# Shaping a minibinder against a Nocardia SnoaL-like protein

The target was a SnoaL-like protein from Nocardia, possibly one domain of a longer chain. Its site combined helices, strands and loops, with hydrophobic side chains lying beside polar ones.

Target sequence: MTTSTRTNAELAQAWLDALDNVDNFAPLCAPGAQVWHSNDNIWISFEKAIENVHTVGGLPTMTNRRFTVTDDGFLVQFSGELNGQKIHNTIIVRTENGFATHAEEYIGLELDPAVLGTVSNA

The starting design was a 93-residue minibinder: GREERLLKLAARAFAFLILEEGMTYNEIRERAEADEESFDRLVRLIRRALPGDVSEEDARDILEKVAAMVSYGFGQVYVVSYLKEQRRERRRR

Predicted structure:
Amino acid sequence: MTTSTRTNAELAQAWLDALDNVDNFAPLCAPGAQVWHSNDNIWISFEKAIENVHTVGGLPTMTNRRFTVTDDGFLVQFSGELNGQKIHNTIIVRTENGFATHAEEYIGLELDPAVLGTVSNA
Amino acid sequence: GREERLLKLAARAFAFLILEEGMTYNEIRERAEADEESFDRLVRLIRRALPGDVSEEDARDILEKVAAMVSYGFGQVYVVSYLKEQRRERRRR
């Protein structure tokens, strides 16, 4: 098997492409790979993360996709919209031997002042 | 269809647990995943935010969707959507 020989740049592009079909994340990940999301500060397996995406009906269409290769792997950036709420995300991925081992996903909400007033009054 | 409706109800139930019941994401996930008794209690709790005609099978499916939303990464969008709807309802008589 030579799947472990892909570069971090190739892996980063495959990662961005998998945003359109989350089942394609599985072959990019090492056994036991985990993902963290900024919204709950919890690490879960990639298998569970993919299952969760299917349960909620998929990912929104993502735009502005780009990556940067890092010393320890890569990061990807992209934007989307869910239920009328624009989002801007960064995922920092650590790799070993051509496979992702850890991913940290930071999720930014694009808010306007009116929404901030609503949240602050809760 | 049915799946779209249940997803909308799940988003409302999720926001209810966070905003009305004051549960953390971790508390919701742990109770939904711990055992059948904890799951059943959480189903009964979310029924307070669901229409009265929702079947037991659909309510359980809704809670499974809520548990996925907790760890989905974009789950906070559902809370913001709920707050926007509550603000809109307060503006109407």
């Amino acid at each position: 098997m030579t799947t472990s020989t892909r570069t971090n740049a190739e892996l980063a592009q495959a990662w961005l492409d998998a945003l359109d079909n989350v089942d394609n994340f599985a072959p990019l990940c090492a056994p036991g790979a985990q993902v963290w999301h900024s919204n709950d500060n919890i690490w879960i397996s990639f298998e569970k993360a993919i299952e969760n995406v299917h349960t909620v009906g998929g990912l929104p269409t993502m735009t502005n996709r780009r990556f940067t290769v890092t010393d320890d792997g890569f990061l990807v950036q992209f934007s989307g919209e869910l239920n009328g709420q624009k989002i801007h995300n960064t995922i920092i991925v650590r790799t070993e031997n051509g496979f992702a081992t850890h991913a940290e996903e930071y999720i930014g909400l694009e808010l306007d002042p009116a929404v901030l007033g609503t949240v602050s009054n809760a | 269809g049915r799946e779209e409706r249940l997803l909308k109800l799940a988003a409302r139930a999720f926001a209810f647990l966070i905003l009305e019941e004051g549960m953390t994401y971790n508390e919701i996930r742990e109770r939904a995943e711990a055992d059948e008794e904890s799951f059943d209690r959480l189903v009964r709790l979310i029924r307070r935010a669901l229409p009265g005609d929702v079947s037991e099978e659909d309510a359980r499916d809704i809670l499974e969707k809520v548990a996925a939303m907790v760890s989905y990464g974009f789950g906070q969008v559902y809370v913001v959507s709920y707050l926007k709807e509550q603000r809109r309802e307060r503006r109407r008589r």

All structures were computed, and every change in binding was a model's judgment of the interface, never a measurement. Each mutant was compared with the parent sequence, the best design up to that point. Mutated positions always belong to the binder, which met the target mainly through helices 2, 4 and 5.

## Helix 1 and the surrounding contacts

The first mutation, L7->V, shortened a helix 1 leucine that rested against target V56. Predicted affinity stood about level with the parent's, and the parent was kept. The valine only grazed V56, and the binder's backbone hydrogen bonds to target H37 and N39 disappeared, while binder Y78 reached target N83. Full leucine contact here seemed dispensable.

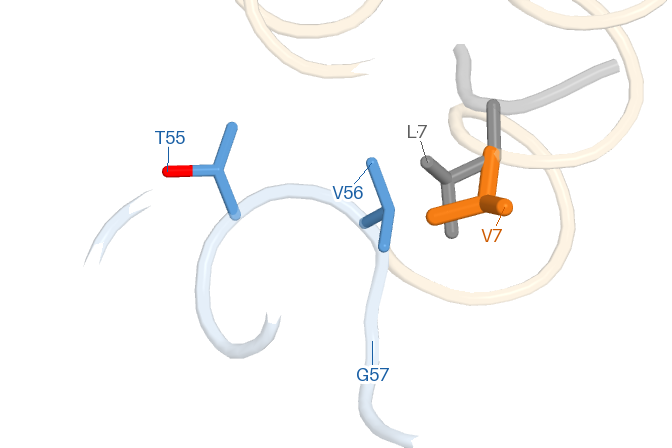
L7->V beside target T55, V56 and G57, with the old side chain in gray, the new one in orange and target residues in blue. Each close-up shows one of several predicted models, with close polar atoms joined by dashes; the discussion ignores those that don't recur across predictions.

L7->T + Q76->S changed the same leucine and a helix 5 glutamine that lay against target L109. The modelled grip loosened. Both smaller residues hardly reached their partners, and binder F74 lost target N89, despite new hydrogen bonds elsewhere. Reduced packing may have been the cost, though the two mutations could not be separated.

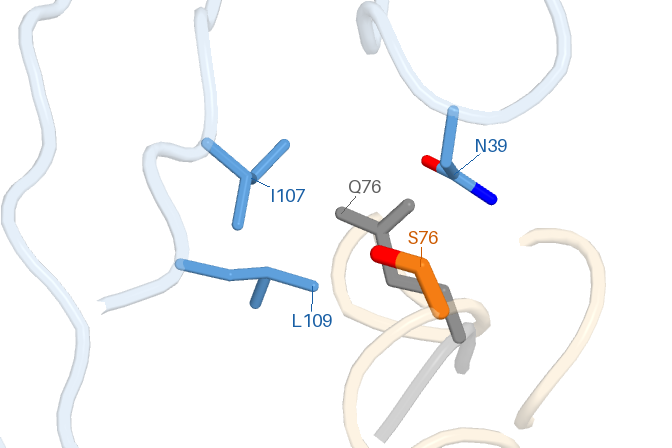
Q76->S with target N39, I107 and L109.

R29->L + S71->N replaced a helix 2 arginine that brushed target I42 and a helix 4 serine with a backbone hydrogen bond to target H37. The predicted interaction was essentially unaffected, so neither was adopted. The leucine found no stable partner, while the asparagine hydrogen-bonded to target D40 and leaned on I44, perhaps an even exchange.

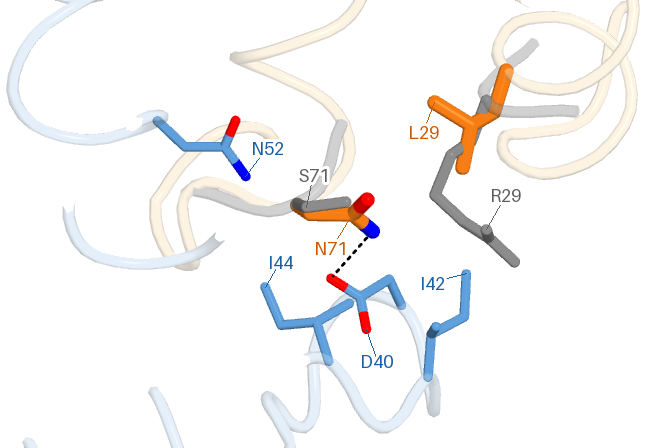
S71->N and R29->L with target D40, I42, I44 and N52.

L7->F + V77->L enlarged both the leucine on target V56 and a helix 5 valine that sat against target L82 and Q85. Predicted binding got far worse. The model could not place the binder reliably, leaving no contacts to interpret. Crowding at either position was possible.

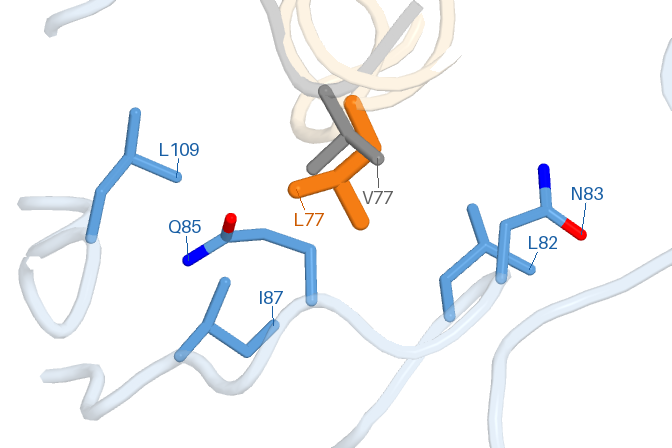
V77->L with target L82, N83, Q85, I87 and L109.

## Helix 5 and the helix 2 flank

Y78->Q replaced the helix 5 tyrosine lying against target L82. This mutant was predicted to be a much weaker hit than the parent, and again no dependable complex emerged. A flexible, polar glutamine probably could not supply the broad surface that an aromatic ring offers a leucine.

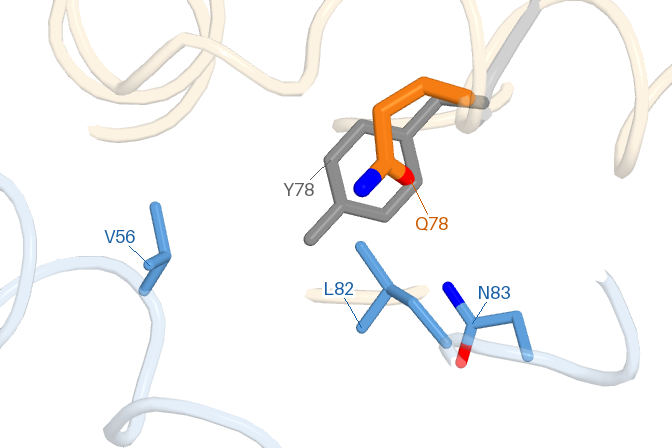
Y78->Q with target V56, L82 and N83.

R29->N + A68->S altered the arginine near target I42 and a helix 4 alanine nestled against target N52 and T55. The pair was computed to be unfavorable. The asparagine still only skimmed I42. The serine kept the alanine's contacts and hydrogen-bonded to N52, but binder S71 lost its backbone bond to target H37, so one polar contact may simply have displaced another.

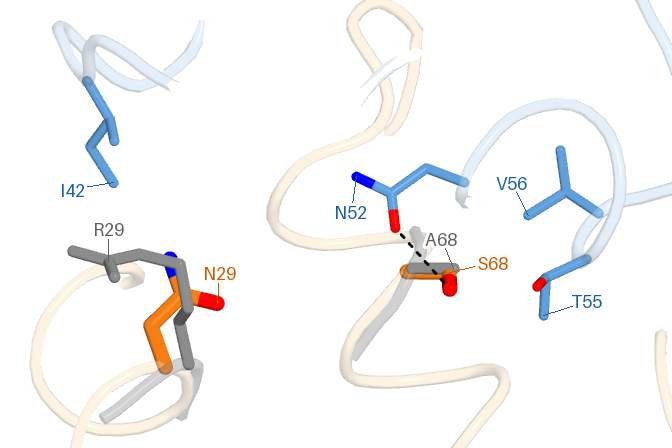
A68->S and R29->N with target I42, N52, T55 and V56.

L7->F + Y25->H changed the leucine on target V56 and a helix 2 tyrosine covering target N39 and D40. Predicted affinity fell far below the parent's. The phenylalanine still met V56, and the histidine kept D40 but not N39, which seemed too little to explain the drop. L7->F had now appeared in two poor mutants, making it suspect, although it was never tested alone.

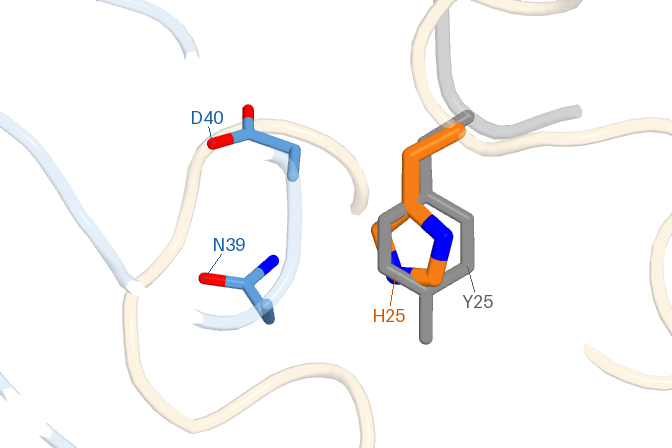
Y25->H with target N39 and D40.

E33->H + F74->E removed a helix 2 salt bridge to target K48 and a helix 5 ring seated among target L59, P60, M62, I87, N89 and I107. The modelled grip loosened drastically, and the binder's placement became uncertain. Burying a carboxylate in that largely hydrophobic pocket, near target E105, was the likelier problem, but the salt bridge may also have mattered.

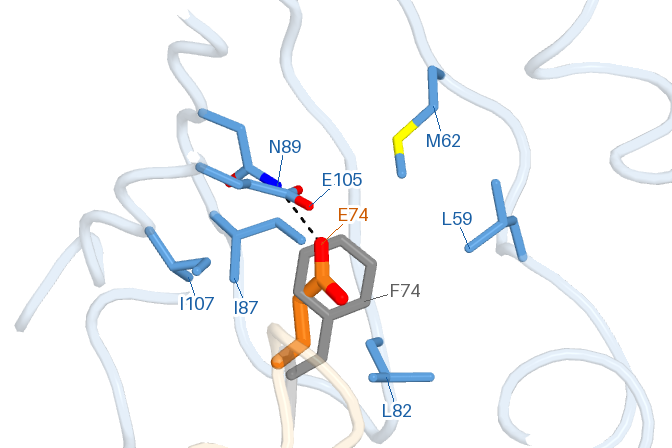
F74->E with target L59, M62, L82, I87, N89, E105 and I107.

V77->P replaced the valine against target L82 and Q85. The predicted interaction suffered badly. Proline kept those partners and added L109, yet binder F74 lost target P60 and M62, and binder Y72 lost its hydrogen bond to the target G58 backbone. Lacking an amide hydrogen, proline may have distorted helix 5 and shifted the neighboring rings.

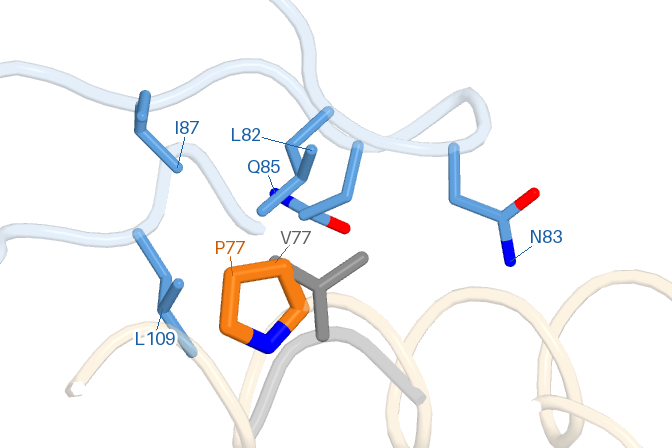
V77->P with target L82, N83, Q85, I87 and L109.

## Around the junction of helices 4 and 5

Y25->F + S71->G took the hydroxyl from the tyrosine on target N39 and D40, and the side chain from the serine whose backbone bonded to target H37. Predicted binding got better, and this mutant became the parent. The phenylalanine lay against D40, while the glycine only lightly contacted target H37, D40, I44 and N52. The contacts did not explain the gain. Glycine may have eased the backbone's fit, but neither mutation could be credited alone.

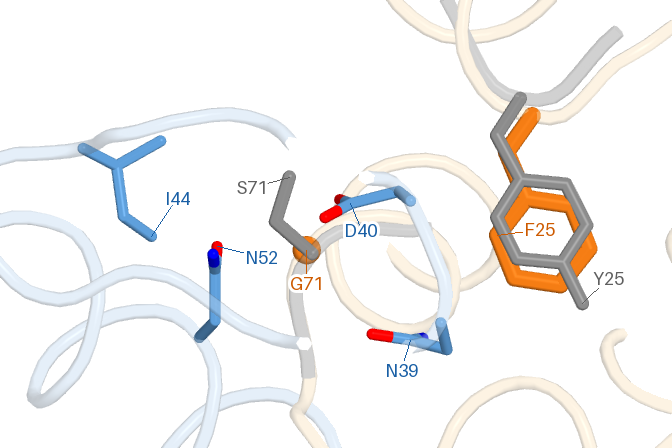
S71->G and Y25->F with target N39, D40, I44 and N52.

V77->I lengthened the valine beside target L82 and Q85. It was a comparable hit in the prediction, and valine stayed. Isoleucine additionally reached target I87 and L109, without evident benefit. The position seemed to accept either beta-branched side chain, whereas proline, and leucine in combination with L7->F, had fared poorly.

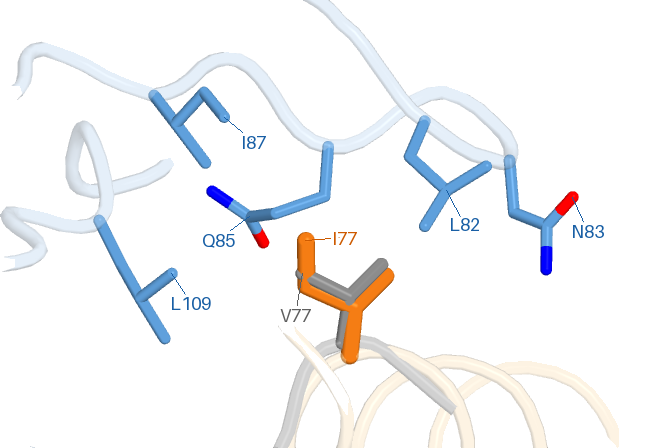
V77->I with target L82, N83, Q85, I87 and L109.

Y78->A cut back the tyrosine on target L82 to a methyl group. The computed effect was strongly unfavorable. Alanine made no lasting contact. Binder Y72 left target V56 and G58 for E105 and the target's own F78, and binder F74 lost target P60. As with glutamine, the ring's absence seemed to unsettle the wider interface.

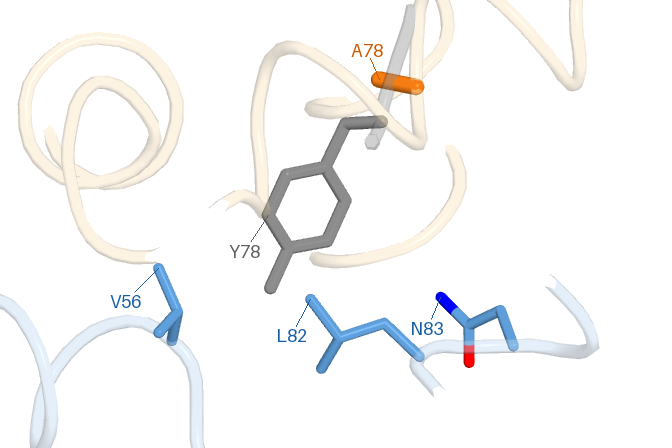
Y78->A with target V56, L82 and N83.

S81->R replaced a helix 5 serine that hydrogen-bonded to the backbone of target N83. Expected affinity stood below the parent's. Arginine merely brushed N83, and new contacts elsewhere, including binder V80 with target V115, did not compensate. A short side chain probably suited the close approach to this loop better.

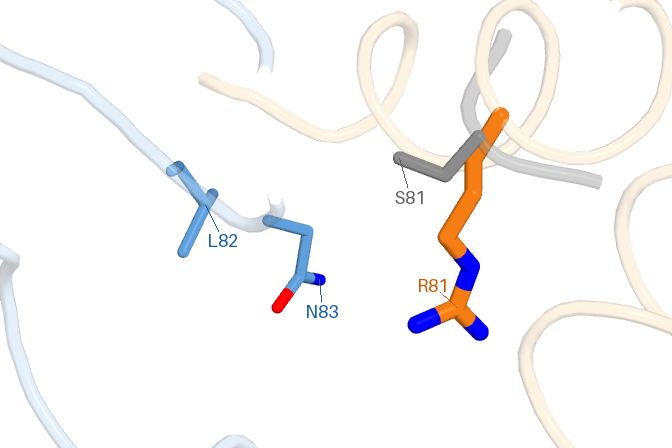
S81->R with target L82 and N83.

D61->E + Y72->T changed two helix 4 residues. The aspartate had no regular partner, while the tyrosine lay across target V53, V56 and L59, hydrogen-bonded to the G58 backbone, and used its own backbone to bond to target N39. The modelled grip tightened, and both mutations were carried forward. The glutamate stayed clear of the target. Threonine fitted against target N52, V53 and V56, and its backbone bonded to H37. Elsewhere, binder E33, K65 and V77 gained target K48, T55 and I87, respectively, though binder F74 lost target N89. The compact threonine plausibly let the helix settle better, but was not tested alone.

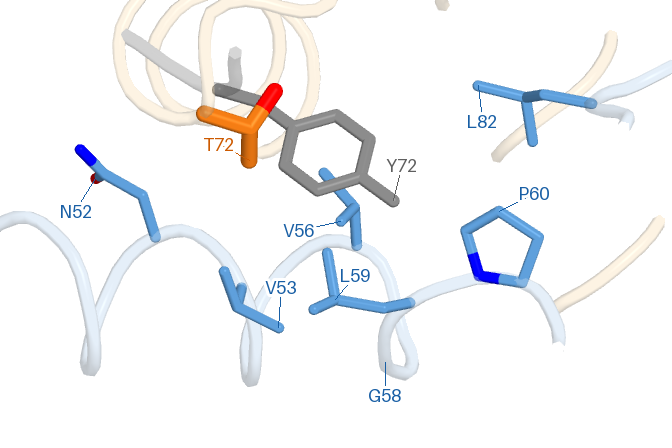
Y72->T with target N52, V53, V56, G58, L59, P60 and L82.

## The outer faces and the hydrophobic pocket

Y78->F removed only the hydroxyl from the tyrosine against target L82. The predicted interaction suffered, though less than with glutamine or alanine. The ring kept L82 and added target V56, but binder V77 lost target I87 and binder V80 lost target L109. The ring apparently did much of the work, while the hydroxyl may have helped orient it.

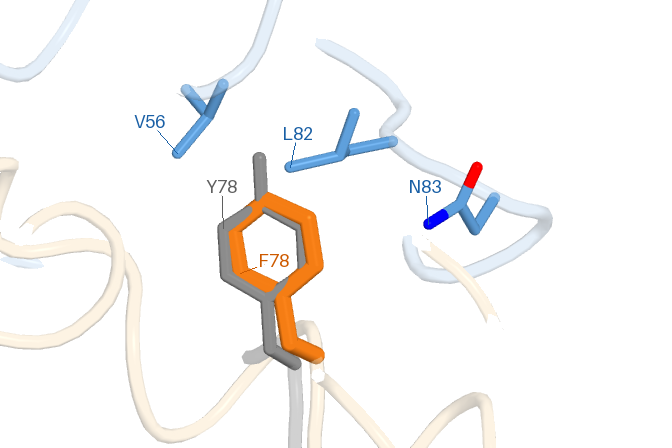
Y78->F with target V56, L82 and N83.

E64->R reversed the charge of a helix 4 residue that only skirted target T55. Predicted binding got better, and the mutant became the parent. Arginine remained just as peripheral, but binder F74 gained a backbone hydrogen bond to target N39, binder K84 bonded to the target G84 backbone, and binder R87 met target T118. No direct contact accounted for this, though a more positive binder might suit this acidic target.

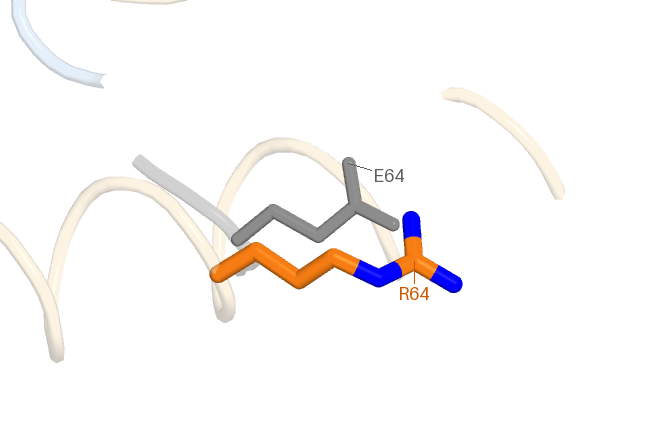
E64->R, with no target residue close enough to be drawn.

L19->A + F74->S trimmed a helix 1 leucine with no consistent target contact, and the ring enclosed by target L59, P60, M62, L82, I87 and I107. The mutant was a far weaker predicted hit. Alanine stayed off the target, serine scarcely reached L82 and I87, and the backbone bonds from binder positions 74 and 75 to target N39 vanished. An emptied pocket was the likely cause, consistent with the glutamate mutant, although L19->A could have disturbed the binder's fold.

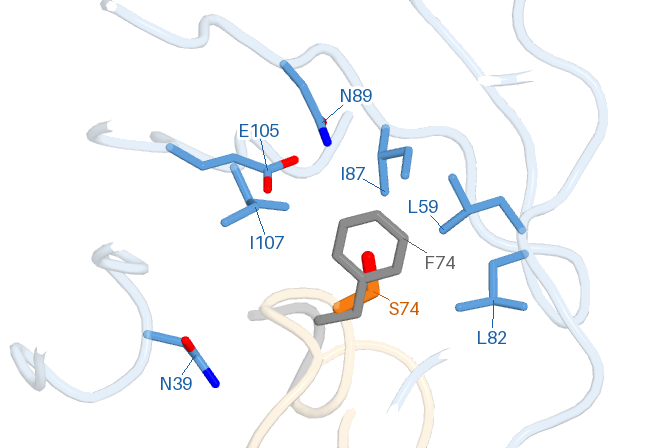
F74->S with target N39, L59, L82, I87, N89, E105 and I107.

## The interface as a whole

The best design carried Y25->F + D61->E + E64->R + S71->G + Y72->T. It was predicted to bind far better than the start, with a confidently modelled interface.

Final sequence: GREERLLKLAARAFAFLILEEGMTFNEIRERAEADEESFDRLVRLIRRALPGDVSEEDAREILRKVAAMVGTGFGQVYVVSYLKEQRRERRRR

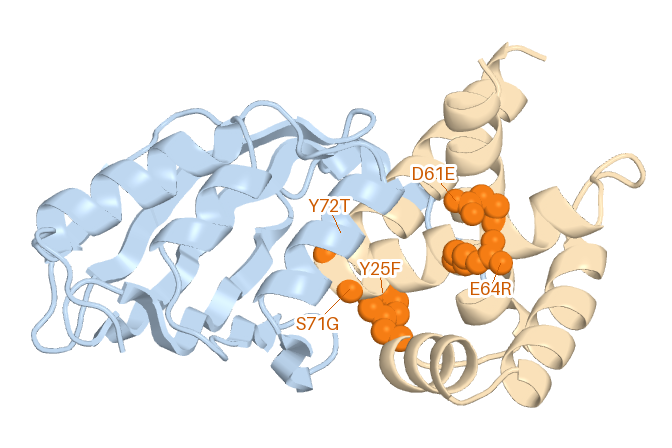
The final complex, with the target in pale blue, the binder in pale orange and side chains differing from the start as orange spheres.

The predictions favored a hydrophobic center on helix 5: phenylalanine at binder position 74 filling the pocket around target L59, M62, I87 and I107, valine or isoleucine at 77, and tyrosine at 78 against target L82. Just before it, the favored design had small residues, A68, G71 and T72, with the backbone from 70 to 75 hydrogen-bonding to target H37, N39 and N52. At the margins it had binder F25 against target N39, binder R29 and E33 in salt bridges with target D40 and K48, binder Q76 on target L109, a short serine at 81 and arginine at 64.

They disfavored proline at 77, arginine at 81 and replacing the tyrosine at 78, especially with a nonaromatic residue. On the evidence of paired mutations only, they also disfavored a charged or small polar residue at 74 and a bulky ring at 7. Extra contacts alone did not reliably improve predicted binding, particularly when the pocket packing or backbone hydrogen bonds gave way.